# Mutating a minibinder against a DUF2513 protein

The target was a DUF2513 domain-containing protein from Gammaproteobacteria, and the sequence used may represent just one domain of it. Its binding site was mostly helical, with a little strand and loop.

Target sequence: MRIDYDEMKKILNIFLDSPHAFITLKDTGILEVNDEQEEILLFTLLLMVENGLISNDELETGSPSCIGIHMTNSTPRVNSARKIRLTQNGHDFASALAQKPILERIKKEFADAPFDVVKDVSKSMLAKFFKDKLGLE

Starting sequence of the 65-residue minibinder: QEVEVTKEQAEYLLGKEYLPEYKEKIDKLFENGPTVKIEAEDDEEREEMKEALKAANKALKALKQ

A model of the two together, with the target as the first chain:
Amino acid sequence: MRIDYDEMKKILNIFLDSPHAFITLKDTGILEVNDEQEEILLFTLLLMVENGLISNDELETGSPSCIGIHMTNSTPRVNSARKIRLTQNGHDFASALAQKPILERIKKEFADAPFDVVKDVSKSMLAKFFKDKLGLE
Amino acid sequence: QEVEVTKEQAEYLLGKEYLPEYKEKIDKLFENGPTVKIEAEDDEEREEMKEALKAANKALKALKQ
Repeated sequence: MRIDYDEMKKILNIFLDSPHAFITLKDTGILEVNDEQEEILLFTLLLMVENGLISNDELETGSPSCIGIHMTNSTPRVNSARKIRLTQNGHDFASALAQKPILERIKKEFADAPFDVVKDVSKSMLAKFFKDKLGLE
Repeated sequence: QEVEVTKEQAEYLLGKEYLPEYKEKIDKLFENGPTVKIEAEDDEEREEMKEALKAANKALKALKQ
């Protein structure tokens, strides 16, 4: 399954739109989606935690269990009340994806790139965008 | 179609890539006030810039805690 950057941006916005520092896994909609949407949402959440974009309330990240997802031989088990947050890396990436030209360029030109490359390129594009808007040469 | 940017937001968004090179220019840019106004080309770009600044603010809050 390819990385769905539209879904990733949607998840990032759930954190950004919350007035609180933490949301719960339930707030992502994991319990409300159909089977097709569940697979996309689950894959996107797994990618985000694997890459350190989200963590739990003890600042642990890197594995699905940190955010309340427990992989099994059958349907994954979820702890929907698990508190989760954006890490600093998550906020950095969210800032970049807020720019539609950056999101569209990632989807068009970096669709097959490793996610580490996408993170670096998106930060560079965002930094250049604001450098130019501030009139810095 | 203007968007206001604080010095902290500007420094965060420029990051390690540009902040060391442009620090003096940034200090001068903000010498007359806490914010600087930048121009968006249209309403869509203005909202995108505001969303990026919103994410930057949340990141800055997290660093202060």

The site comprised target residues around Asn13–Asp17, Arg85–Lys100 and Ser124–Glu137. All structures and binding effects described here were computed, and none was measured. Each design was made from, and compared with, the best one so far, called the parent. Mutations always refer to the binder.

## Design 1

With Leu13Lys + Leu29Ala, predicted binding deteriorated sharply versus the parent. Binder Leu13 had packed against target Leu126 and Phe130, and Leu29 against target Leu134. The mutant could not be placed reliably, so its contacts were unknown. A charge on a nonpolar patch and a shortened side chain were both plausible liabilities.

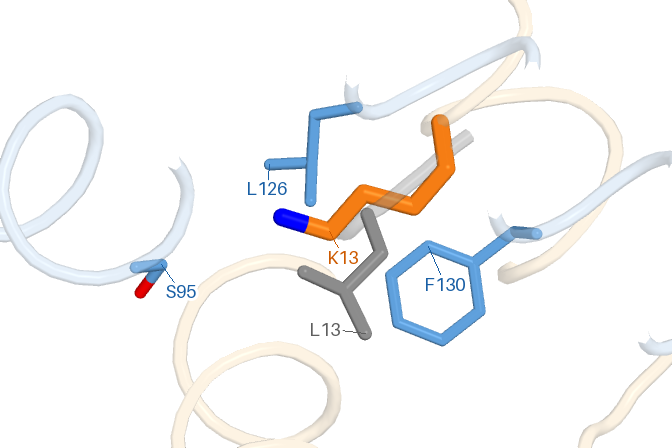
Leu13Lys near target Ser95, Leu126 and Phe130, with the old side chain gray, the new one orange and target residues blue. The close-ups each come from a single predicted structure, whose polar contacts are dashed; some don't hold up in repeat predictions, and the text doesn't count them.

## Design 2

Tyr18Leu + Ala52Phe + Lys54Arg gave a much worse predicted binder. In the parent, Tyr18 lay against target Ala127, Lys128 and Lys131, Ala52 against Ser95 and Phe130, and Lys54 formed a salt bridge with Asp17. Again, no dependable binding orientation emerged. A phenyl ring may have overfilled the space alanine occupied, but the mutations could not be judged separately.

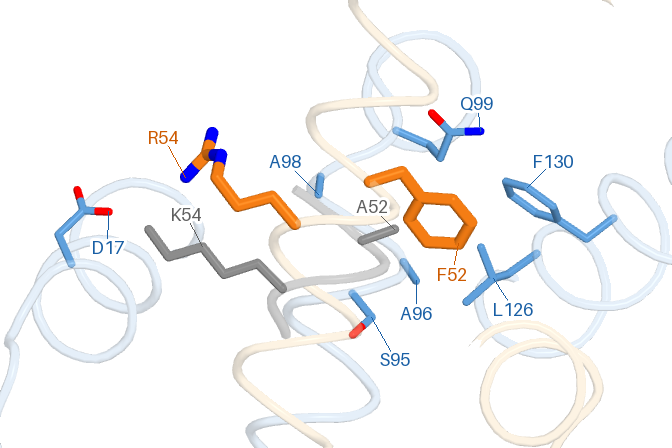
Ala52Phe and Lys54Arg near target Asp17, Ser95, Gln99 and Phe130.

## Design 3

Glu4Asp was probably indistinguishable from the parent in modelled binding. Neither acid, in the binder's first strand, made steady contact with the target. Elsewhere, binder Tyr22 lost a hydrogen bond to the target's Glu137 backbone without evident cost. The parent was kept.

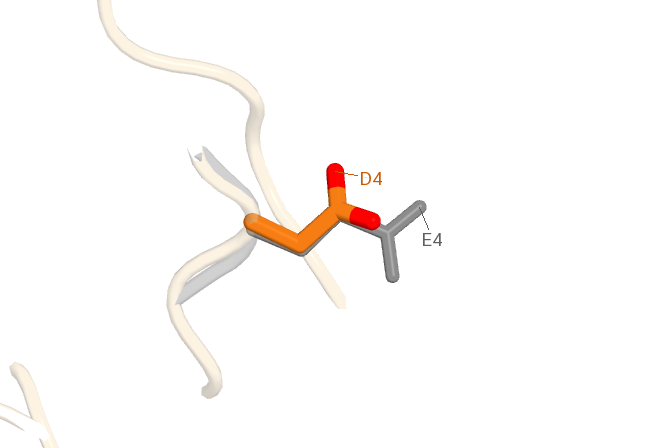
Glu4Asp, with no target residue close enough to draw.

## Design 4

The predicted effect of Glu48Asn + Ala52Ser + Lys58Gly, judged against the parent, was a large improvement. All three lay in the binder's third helix. Ser52 kept alanine's packing on target Ser95 and Phe130 while adding hydrogen bonds to Ser95 and Gln99. Asn48 retained a backbone hydrogen bond to Gln99 but left Lys100. Gly58 gave up lysine's hydrogen bonds to the target backbone around Leu16 and only grazed His91.

A small hydroxyl meeting polar partners offered an attractive explanation, although serine's contribution was not isolated. This design became the parent.

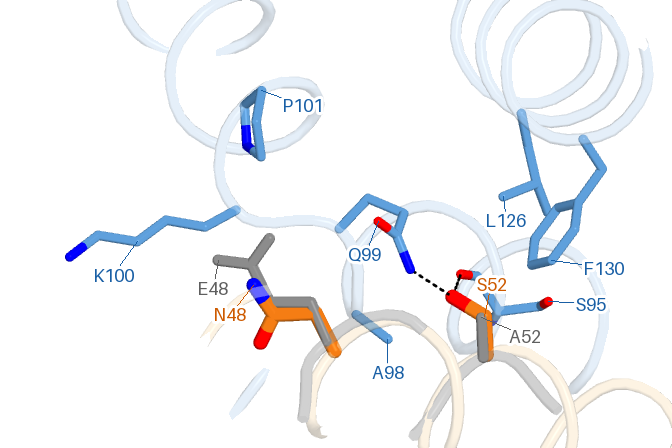
Ala52Ser and Glu48Asn near target Ser95, Gln99, Lys100 and Phe130.

## Design 5

With Leu14Met + Glu45Asp, predicted binding fell below the parent's. Met14 extended leucine's contact with target Lys131 to Ala127 and Phe130. Asp45 preserved the salt bridge to target Lys133 but lost packing on Phe129, suggesting that glutamate's extra methylene mattered alongside its charge.

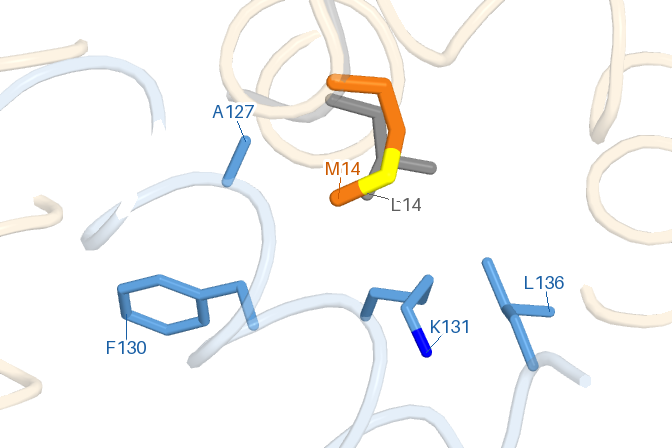
Leu14Met near target Ala127, Phe130 and Lys131.

## Design 6

Tyr22Glu + Glu51Asp + Ala56Glu yielded a worse predicted binder. Glu22 traded the ring's packing on target Lys131, Leu136 and Glu137 for a salt bridge to Lys131. The shorter Asp51 largely withdrew from target Ala98. Where alanine had only skimmed target Ser95, Glu56 brought a negative charge close to Asp92. Both lost packing and repulsion could have contributed.

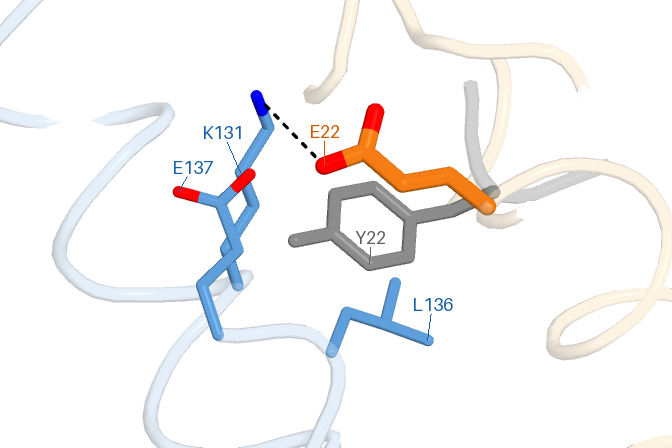
Tyr22Glu near target Lys131, Leu136 and Glu137.

## Design 7

Ala62Leu was predicted to bind far more tightly than the parent. Near the end of the third helix, alanine had reached only target Gln88, whereas leucine packed on Thr87, Gln88 and His91. Polar residues also present carbon surfaces, and the larger side chain probably buried more of them. As the only mutation, it could take the credit, and this design became the parent.

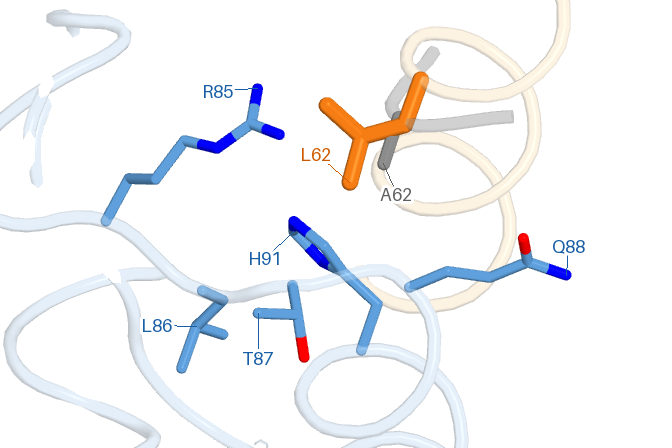
Ala62Leu near target Thr87, Gln88 and His91.

## Design 8

The computed effect of Glu51Ser + Ala55Ser was a reduction in binding relative to the parent. Ser51 scarcely reached target Ala98, on which glutamate had packed. Ser55 stayed against target Ala94 and Ser95 but lost Leu16 and a backbone hydrogen bond to His91. Binder Lys54 also lost its salt bridge. A hydroxyl may have suited the surface near Leu16 less well than a methyl group did.

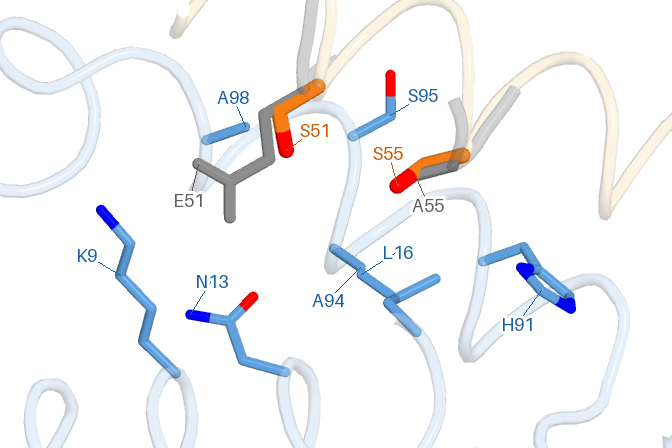
Ala55Ser and Glu51Ser near target Leu16, His91, Ala94, Ser95 and Ala98.

## Design 9

With Met49Gln + Ser52Met, modelled binding deteriorated greatly versus the parent. Met49 had packed on target Phe129 and Phe130, while the polar Gln49 merely brushed Gln99 and Lys133. Met52 gained packing on target Gln99 and Leu126 but lacked serine's side-chain hydrogen bonds. The pair thus removed nonpolar contact from aromatic rings and polar contact from a polar site, either of which could have hurt.

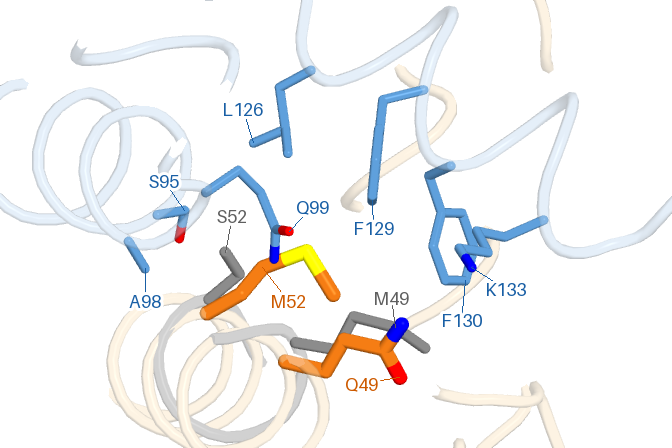
Ser52Met and Met49Gln near target Ser95, Gln99, Phe129 and Phe130.

## Design 10

Ala10Met + Asn48Glu + Leu62Met made a worse binder by prediction. Each enlarged its footprint on the target. Met10 packed on Phe130 and Leu134, where alanine had hardly touched Leu134; Glu48 added Ala98 and Lys100; and Met62 added Arg85. These gains did not explain the outcome, though binder Tyr18's loss of target Ala127 and Lys128 may have counted against it.

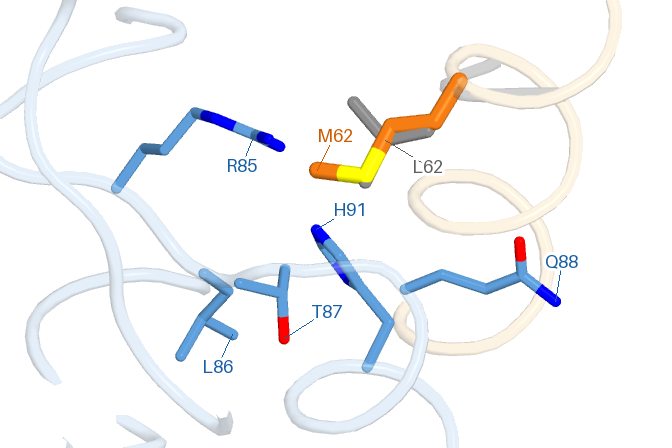
Leu62Met near target Arg85, Thr87, Gln88 and His91.

## Design 11

Leu13Phe + Ile26Val + Leu29Tyr was probably looser than the parent in predicted binding. Phe13 still met target Leu126 and Phe130, and Tyr29 still met Leu134, so the rings found no new partners. The smaller Val26 nearly lost target Leu136. Binder Leu53 also came off Phe130, hinting that the altered side-chain volumes disturbed neighboring packing.

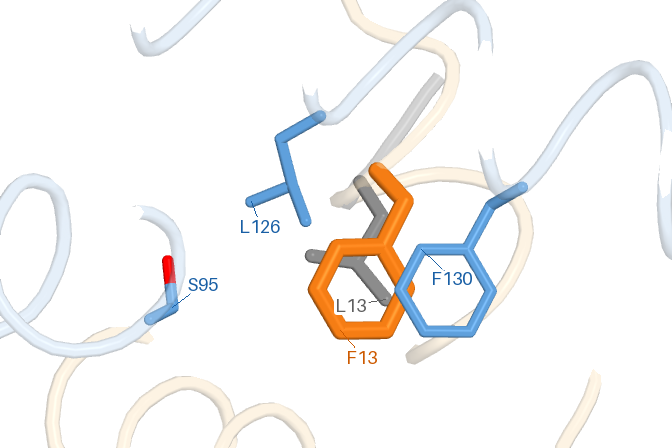
Leu13Phe near target Ser95, Leu126 and Phe130.

## Design 12

Judged against the parent, the expected effect of Ala10Leu + Lys54Glu was weaker binding. Leu10 turned a marginal contact with target Leu134 into packing. Glu54, however, lost both the salt bridge to target Asp17 and the hydrogen bond to the Leu16 backbone, as befitted an acid that could neither attract aspartate nor donate that bond. Binder Tyr18 lost its packing too.

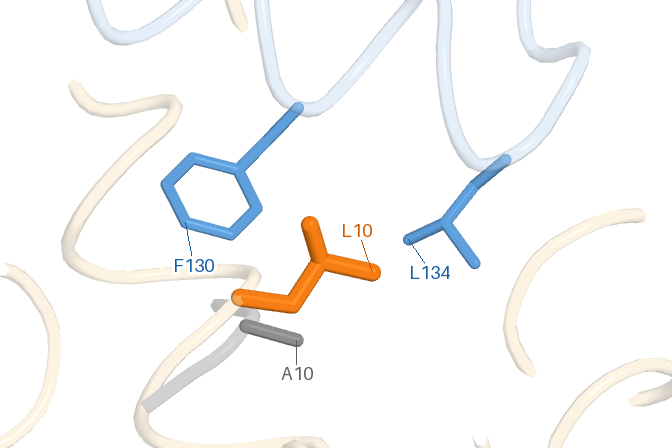
Ala10Leu near target Phe130 and Leu134.

## Design 13

With Leu13Phe + Leu62Glu, predicted binding dropped steeply from the parent's. Phe13 again kept leucine's partners. Glu62 formed a salt bridge with target Arg85 and still touched Gln88, but abandoned Thr87 and His91. An exposed ion pair was probably poor compensation for that packing, although Phe13 could have shared the blame.

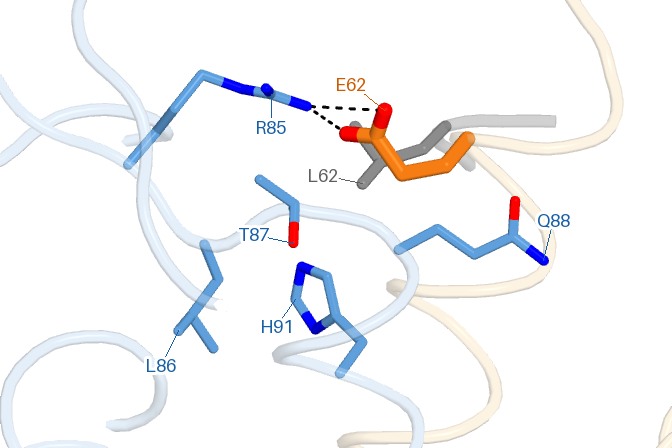
Leu62Glu near target Arg85, Thr87, Gln88 and His91.

## Design 14

Leu29Lys + Met49Tyr produced a far worse predicted binder. Lys29 replaced packing on target Leu134 with a hydrogen bond to its backbone. Tyr49 retained target Phe129 and Phe130 and added Gln99 and Lys133, so its own contacts revealed no defect. Lost nonpolar contact at position 29 may have mattered, as may binder Glu17's separation from target Ser124.

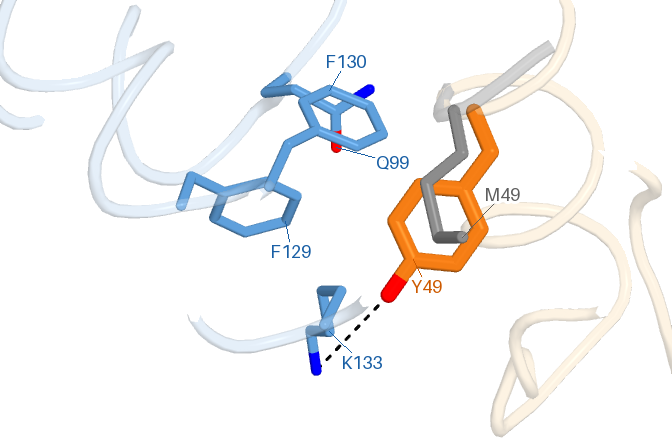
Met49Tyr near target Gln99, Phe129, Phe130 and Lys133.

## Design 15

Asn48Asp + Glu51Gln was probably tighter than the parent, according to the prediction. Asp48 kept its contacts with target Gln99, adding packing on Ala98 and a hydrogen bond to the Lys100 backbone. Glu51 had only packed on Ala98; Gln51 also reached target Leu16 and hydrogen-bonded to Asn13 and Asp17. An amide can donate a hydrogen bond to aspartate where a carboxylate would be repelled, which may explain part of the gain. Although binder Leu62 lost target His91, this design became the parent.

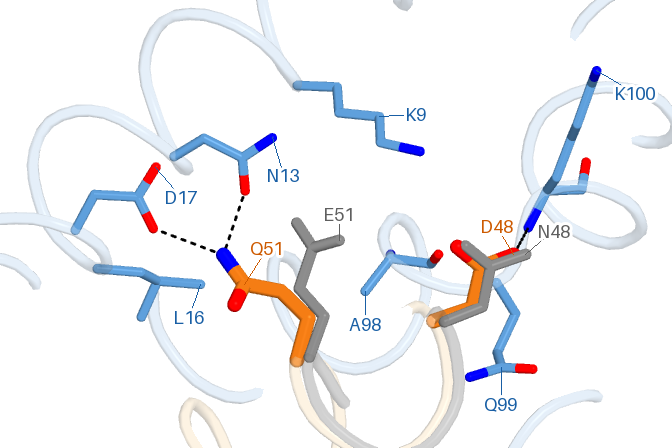
Asn48Asp and Glu51Gln near target Asn13, Leu16, Asp17, Ala98, Gln99 and Lys100.

## Design 16

The predicted effect of Glu17Asp + Lys25Glu + Ala59Leu was a reduction in binding from the parent's level. The binder's new Asp17 kept the hydrogen bond to target Ser124 but lost the accompanying packing. Position 25 remained marginal, near target Leu136. Leu59 added target Gln88 to alanine's His91 contact, while binder Tyr12 lost its hydrogen bond to Gln88, possibly through crowding.

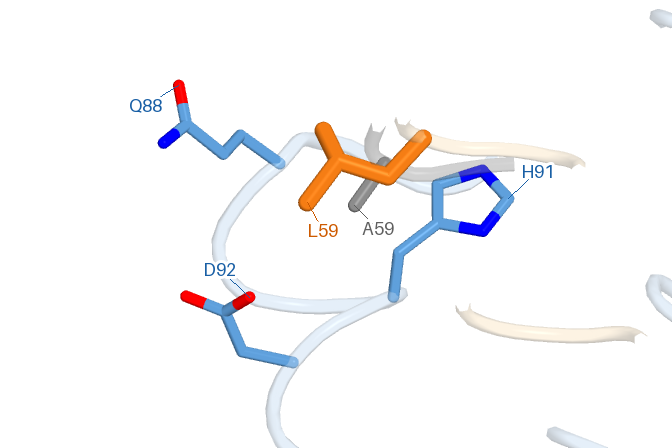
Ala59Leu near target Gln88, His91 and Asp92.

## Design 17

With Ile38Pro + Glu44Arg, computed binding deteriorated severely versus the parent. Ile38, in the second strand, had packed on target Phe130, Lys133 and Leu134, and Glu44 had paired with Lys100. Neither replacement held a steady contact, and the binder shifted on the target. Proline may have distorted the strand, while arginine offered Lys100 a like charge.

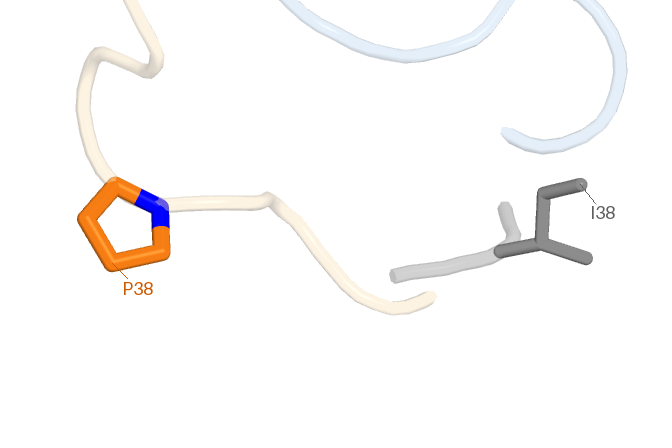
Ile38Pro, with the old binder laid onto the new pose and no target residue close enough to draw.

## Design 18

Gln51Glu + Ala59Gly gave a worse predicted binder. Glu51 lost the hydrogen bonds to target Asn13 and Asp17 and the packing on Leu16, consistent with a preference for the amide. Gly59 had little contact with target His91, on which alanine had packed, and may have loosened the helix. A new salt bridge from binder Asp48 to target Lys100 evidently did not compensate.

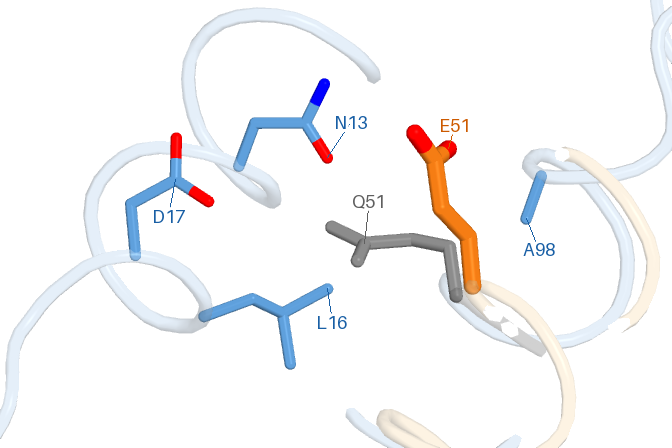
Gln51Glu near target Asn13, Leu16, Asp17 and Ala98.

## The final design

Design 15 was the best overall, with a confidently modelled interface and far better predicted binding than the start. It carried Glu48Asp + Glu51Gln + Ala52Ser + Lys58Gly + Ala62Leu, all in the third helix.

Final sequence: QEVEVTKEQAEYLLGKEYLPEYKEKIDKLFENGPTVKIEAEDDEEREDMKQSLKAANGALKLLKQ

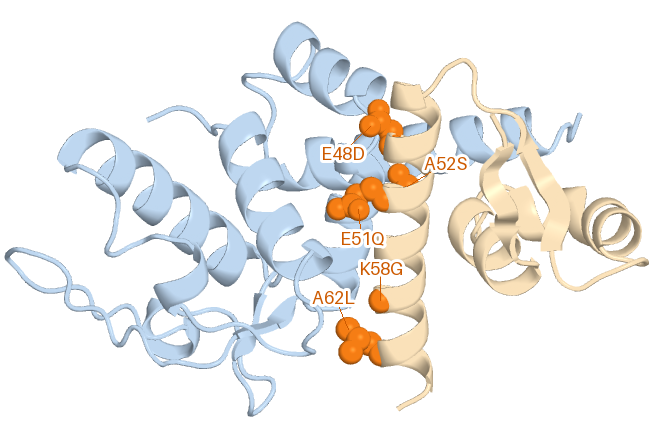
The final complex, with the target pale blue, the binder pale orange and side chains that differ from the start as orange spheres.

## What the target wanted from a binder

The predictions favored keeping nonpolar side chains over the target's Leu126, Phe129, Phe130, Leu134 and Leu136, supplied by binder Leu13, Leu14, Ile26, Leu29, Ile38, Met49 and Leu53. They also favored binder Tyr18 and Tyr22 against target Lys131, and the binder's Glu44, Glu45 and Lys54 opposite target Lys100, Lys133 and Asp17, respectively.

Along the third helix, they favored a short polar residue at 48 beside target Gln99, an amide at 51 facing Asn13 and Asp17, and a small hydroxyl at 52 by Ser95. Alanine was preferred at binder positions 55 and 59, and leucine at 62 against target Thr87 and Gln88. Only that leucine's benefit was isolated; the other preferences were inferred from combined mutations.

The predictions argued against bulk at 52, proline in the second strand, like charges facing each other, and trading nonpolar packing for a lone salt bridge or hydrogen bond. Extra contacts alone did not ensure better predicted binding.